Scientist: The starting design is a 64-residue minibinder against a bacterial methylated-DNA--[protein]-cysteine S-methyltransferase, a DNA repair enzyme.

Target: MDSNKPFNQQCYDLLRQIPKGKVVTYADIAHRLGGKAYQAVGNAMANNPDVIIVPCHRVVNSNGAIGKYALGTEKKITLLQEEGVELDTDKGKVLNLDKQRHTFL

Starting design: QKEIPLGPYDASDPREVERALRMQYIEMKETVAEMKREGYSEKLIRQVANDYEGAYRRIRRAAA

Modelled complex:
């Protein structure tokens, strides 16, 4: 639990734990880091230089909405679908969010 | 935005520009390899590789 790392790096280390086929929310990340810095988490996702490898596409809104992505929302949807995440593509939402949600250790 | 995020670099410094170009190439190769390993479709892999090509062009244009 070393918080000497830059905030963005702490976010990216958490993202690396999310398995293919699962998602988390921005709030999940913020709470795991001991805070409520939702906007800072969003900024970390937007500035992720290692897309795919650091899987920021697996972070969605608490209401299940897929949200924005560096390579565009359409590509985020495609990535999640190919990973086996069940989506309502017409509404741009993850189906049964809690069923497909990763819990950080 | 439909663009690979670029890390910070000084576009007026030729050594930083060259480093940024090398990093984009390395990142593209690592990302494509990971996507193949994880079984993503070739179409999606091609689309992501094309996004890196765009990042290459952005770096070169900023240095010109």

How does it sit?

Colleague: Every structure and binding outcome here comes from prediction, with nothing measured. The binder's N-terminal loop lies along target Asn47, Asn48, Ala70 and Leu71. Its first helix passes target Asp50, Ile52, Ile53 and Lys20, while the following loop and second helix meet the target helix carrying Lys75 through Glu83.

Scientist: With that as the working design, what does the substitution Leu44Asp do?

Colleague: It is predicted to impair binding severely. Leu44, in the second helix, nestles against target Lys75, Thr78, Leu79 and Glu82, and the variant has no reliable placement. Aspartate probably sacrifices nonpolar packing and repels that glutamate.

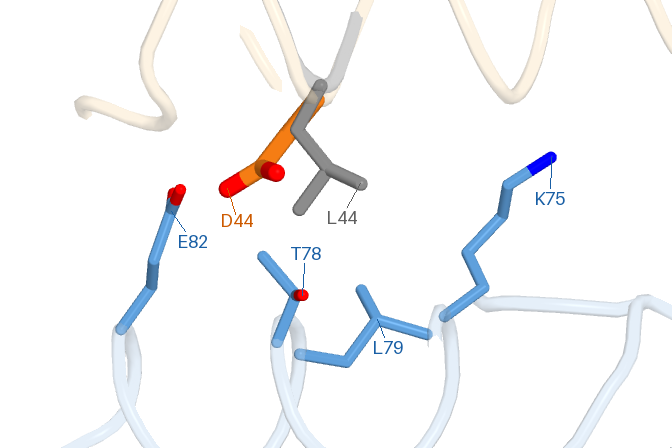
Leu44Asp beside target Lys75, Thr78, Leu79 and Glu82, with the old side chain gray, the new orange and target residues blue. Dashes in these pictures mark polar contacts in a single prediction; some don't hold up in repeat predictions, and the text doesn't count them.

Scientist: What about Lys2Val?

Colleague: This variant is expected to be a weaker binder. Lys2, in the N-terminal loop, rests on target Leu71. Valine may be too short to replace it, though the new arrangement is uncertain.

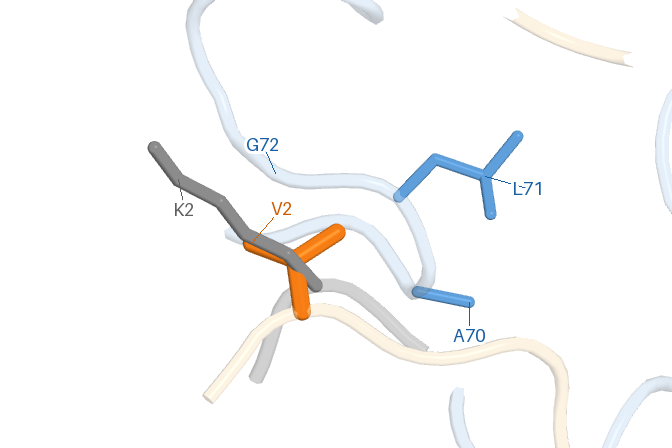
Lys2Val near target Ala70, Leu71 and Gly72.

Scientist: And Asp51Trp, in the second helix?

Colleague: It is predicted to impair binding. Asp51 touches target Leu71 and forms a salt bridge with target Lys75. Tryptophan's contacts are unclear, but its bulky, neutral ring cannot supply that charge pairing.

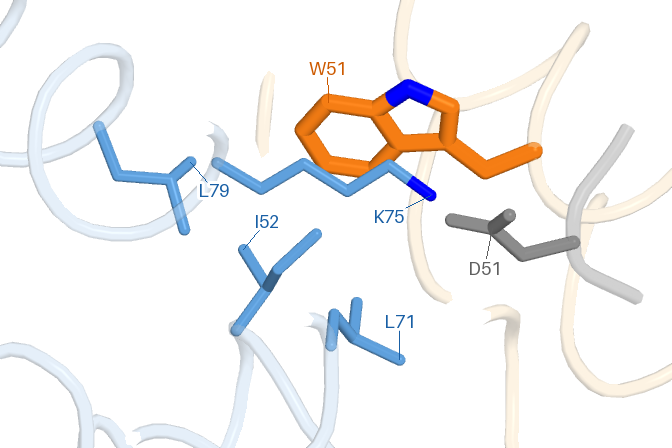
Asp51Trp among target Ile52, Leu71, Lys75 and Leu79.

Scientist: How does Ser41Met fare, between the helices?

Colleague: A weaker binder is expected. Ser41 hydrogen-bonds to target Glu82 through both backbone and side chain. No dependable complex emerges with methionine, perhaps because it lacks the hydroxyl.

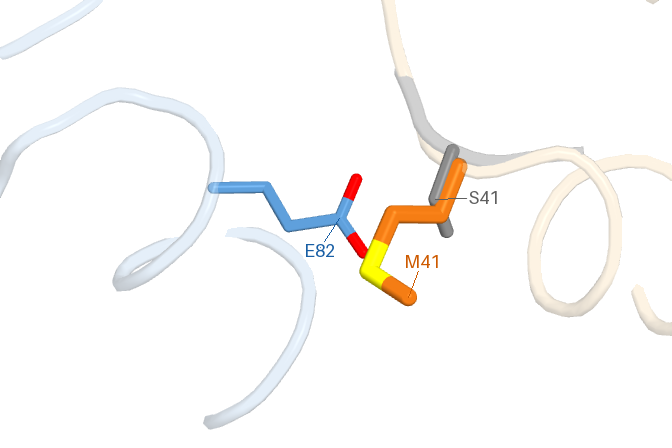
Ser41Met beside target Glu82.

Scientist: And Ser41His?

Colleague: That is predicted to impair binding greatly, leaving the binder's position uncertain. Histidine can donate hydrogen bonds, so serine's double hold on target Glu82 probably also depends on its size and geometry.

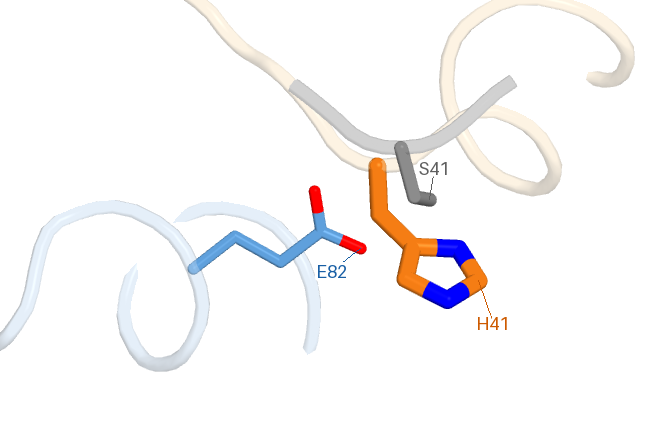
Ser41His beside target Glu82.

Scientist: What happens with Glu34Thr, in the first helix?

Colleague: It is predicted to improve binding, and joins the working design. Glu34 leans on target Ile53, whereas threonine only grazes it, so the contacts don't explain the gain.

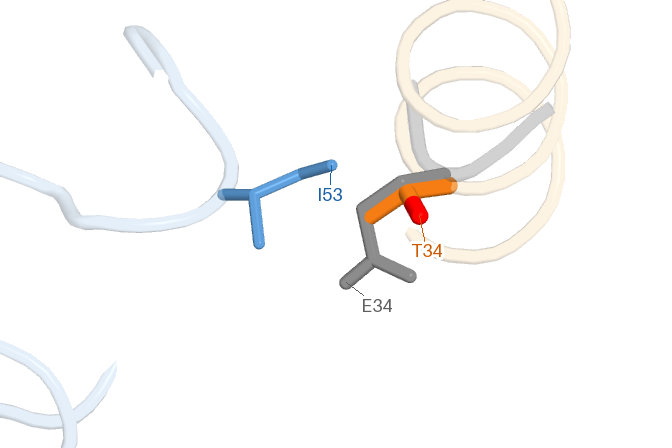
Glu34Thr next to target Ile53.

Scientist: What about Glu3His + Leu44Ala?

Colleague: The variant is expected to be a much weaker binder. Glu3 shares a backbone hydrogen bond with target Ala70, and Leu44 fits against the target helix. Afterward, neither position can be placed reliably. Losing leucine's bulk is a plausible cause, but the two effects aren't separated.

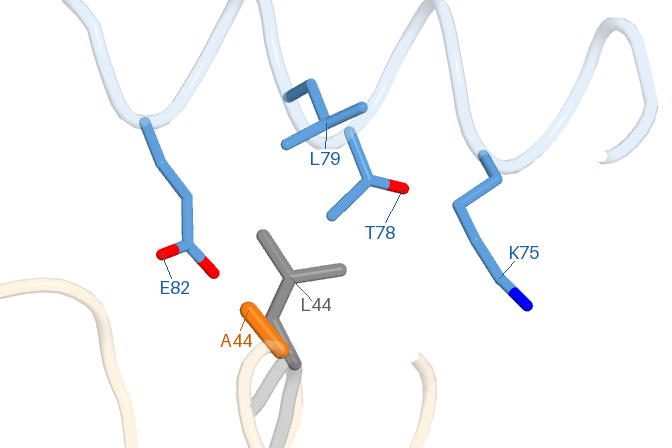
Leu44Ala facing target Lys75, Thr78, Leu79 and Glu82.

Scientist: And Gln1Met + Glu38Trp?

Colleague: Together they are predicted to impair binding sharply. In the working design, Gln1 touches target Ala70, and Glu38, ending the first helix, makes a backbone hydrogen bond to target Lys20. The variant has no convincing fit, and either substitution could be responsible.

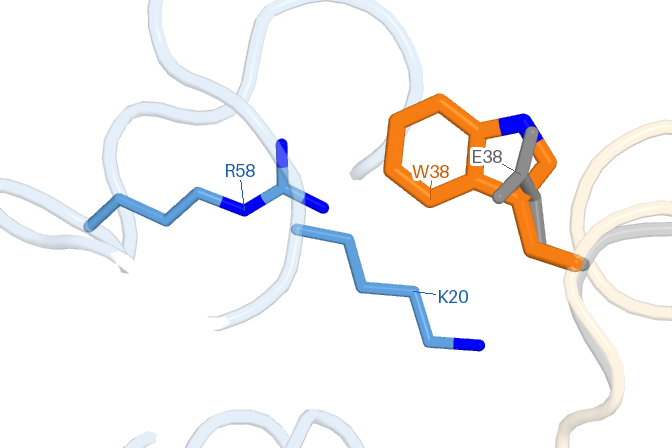
Glu38Trp near target Lys20 and Arg58.

Scientist: How about Glu3His + Glu30Arg?

Colleague: A stronger binder is expected, and both are carried forward. His3 keeps the backbone bond to target Ala70. In the first helix, Arg30 retains glutamate's contact with target Ile53 and adds a salt bridge to target Asp50, while binder Thr34 settles against that isoleucine. The charge pairing may help, though neither substitution is tested alone.

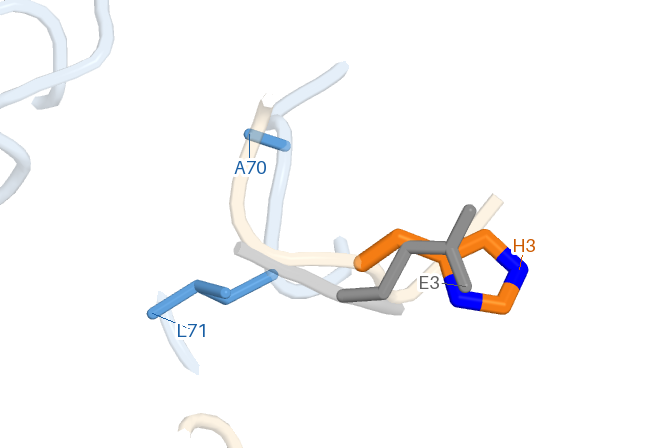
Glu3His alongside target Ala70 and Leu71.

Scientist: What does Ser41Asn + Asp51Trp do?

Colleague: This pair is predicted to impair binding heavily. It alters both the serine that holds target Glu82 and the aspartate paired with target Lys75. The new contacts are uncertain, but two polar anchors are probably disrupted at once.

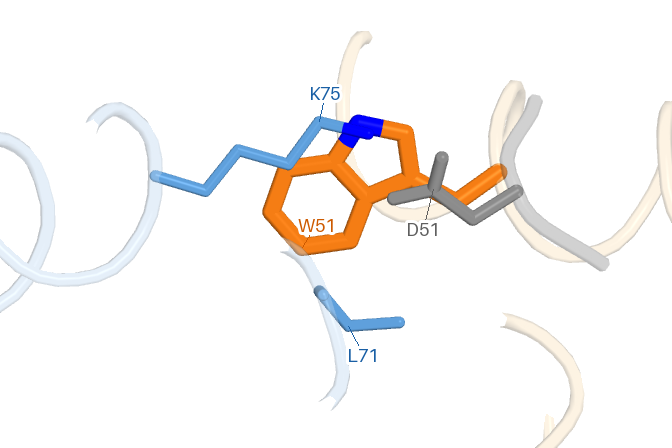
Asp51Trp beside target Leu71 and Lys75.

Scientist: And Tyr40Arg, between the helices?

Colleague: It is expected to be a far weaker binder. Tyr40 lies against target Leu79 and Glu83 and hydrogen-bonds to the latter. Arginine gives no trustworthy placement despite the nearby acid, suggesting that charge cannot replace the ring's fit.

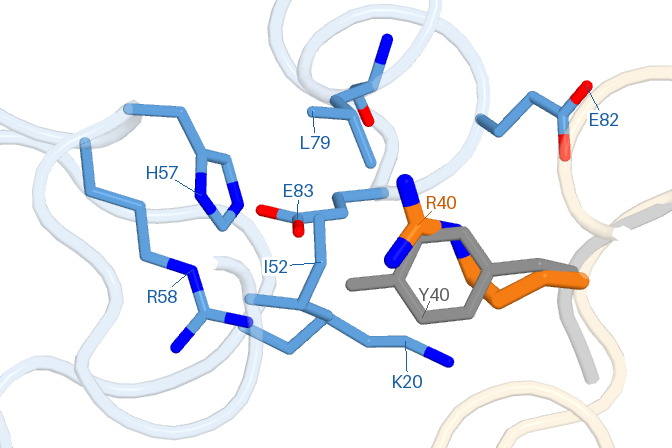
Tyr40Arg amid target residues including Arg58, Leu79 and Glu83.

Scientist: What about Pro5Tyr + Arg30Glu?

Colleague: The combination is predicted to impair binding. In the N-terminal loop, tyrosine keeps proline's contact with target Asn47 but trades target Asn48 and Ala70 for Pro49. Glu30 loses the salt bridge to target Asp50 and only brushes target Ile53. Either change could matter.

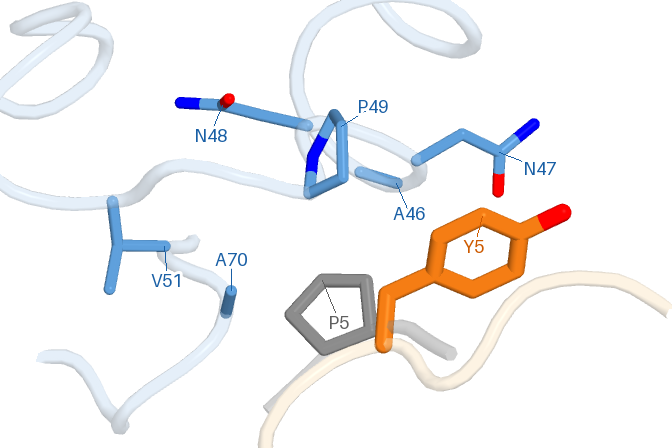
Pro5Tyr near target Asn47, Asn48, Pro49 and Ala70.

Scientist: How does Glu27Arg fare?

Colleague: It is predicted to improve binding, and enters the working design. Glu27, in the first helix, holds a negative charge near target Asp50. Arginine forms a salt bridge there and contacts target Pro49, while binder Lys2 gains contact with target Gly72. Turning repulsion into attraction is the likely benefit.

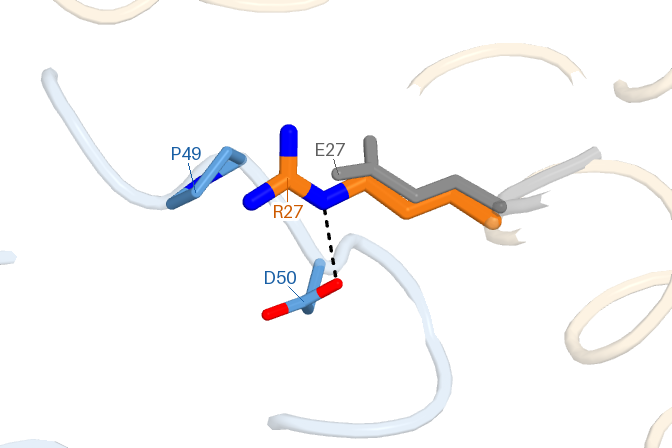
Glu27Arg beside target Pro49 and Asp50.

Scientist: And Tyr40Asn + Tyr52Met?

Colleague: A much weaker binder is expected. Tyr40 now hydrogen-bonds to target Arg58 as well as Glu83, and Tyr52, in the second helix, rests on target Val51. Removing both rings presumably costs packing, but the variant's position is too uncertain to say where.

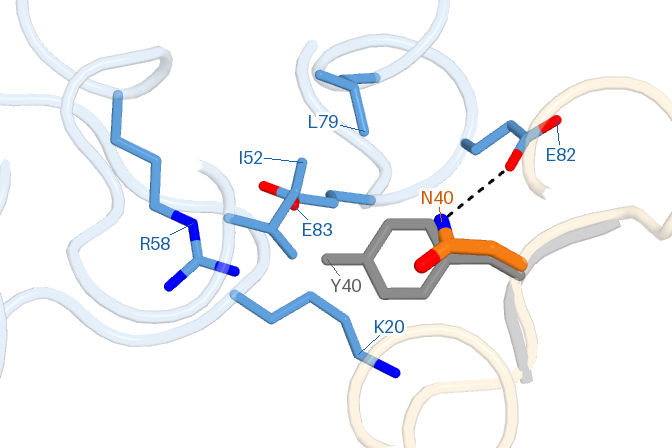
Tyr40Asn among target residues including Arg58, Leu79 and Glu83.

Scientist: What happens with Lys2Arg + Pro5Asp?

Colleague: They are predicted to impair binding greatly. Lys2 contacts target Leu71 and Gly72, and Pro5 contacts target Asn47, Asn48 and Ala70, but neither replacement finds a lasting partner. Binder His3 touches target Ala70 but loses its backbone bond. The loop may need proline's rigidity, though arginine could also contribute.

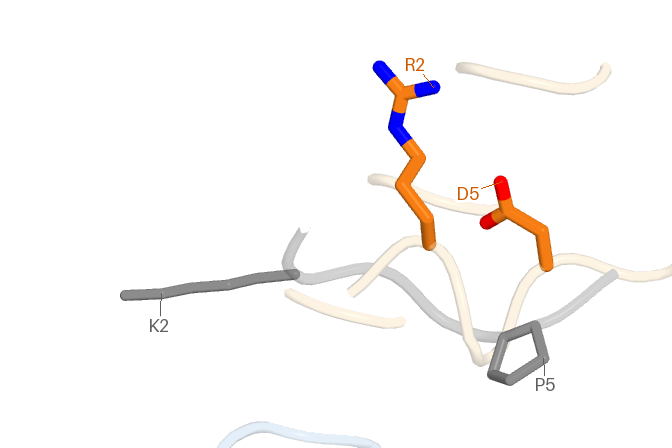
Lys2Arg + Pro5Asp with the old binder overlaid on the new pose and no target residue close enough to draw.

Scientist: How about Arg27Gln + Gln47Arg?

Colleague: This is expected to be a weaker binder. Gln27 reduces the salt bridge with target Asp50 to a hydrogen bond and leaves target Pro49. In the second helix, Arg47 pairs with target Glu74 and still touches target Lys75, now bringing like charges together. Binder Glu38 gains a bridge to target Arg58, but binder Lys2 and Leu44 lose target Gly72 and Lys75, respectively. The new bridges apparently don't cover the costs.

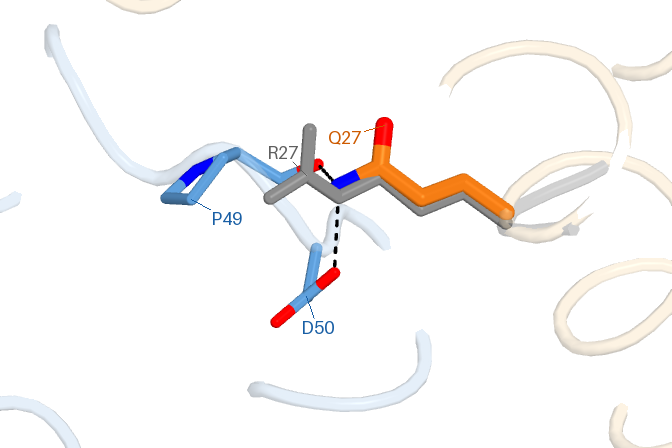
Arg27Gln next to target Pro49 and Asp50.

Scientist: And Val48Asn, in the second helix?

Colleague: It is predicted to impair binding. Valine only skims target Lys75, and asparagine lightly meets target Ile52 and Lys75, so the contacts explain little. Asparagine may be too polar for this spot.

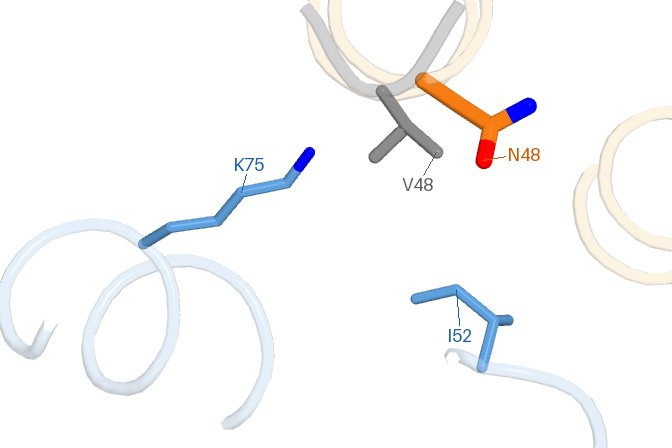
Val48Asn near target Ile52 and Lys75.

Scientist: Which design comes out best overall?

Colleague: The one carrying Glu3His + Glu27Arg + Glu30Arg + Glu34Thr. It is expected to be a far stronger binder than the start, with a confidently modelled interface.

Final design: QKHIPLGPYDASDPREVERALRMQYIRMKRTVATMKREGYSEKLIRQVANDYEGAYRRIRRAAA

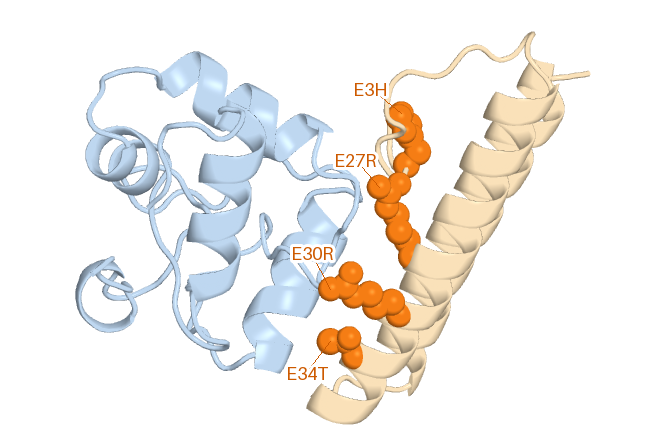
The final complex, with the target pale blue, the binder pale orange and side chains that differ from the start as orange spheres.

Scientist: So what does this target want from a binder?

Colleague: Against the target helix, the predictions favor nonpolar leucine at binder position 44, tyrosine's ring and hydroxyl at 40, small serine at 41 for target Glu82, and aspartate at 51 for target Lys75. In the binder's N-terminal loop, they favor keeping Lys2, Pro5 and the backbone bond from position 3 to target Ala70.

Near target Asp50 they favor positive charge, most clearly binder Arg27. The case for binder Arg30 is less direct, since it never changes alone and its salt bridge is absent from the final model. Threonine at 34 and valine at 48 are also preferred, for less obvious reasons. The predictions argue against acid at 27 or 44, bulky replacements at 41 or 51, and giving up the ring at 40.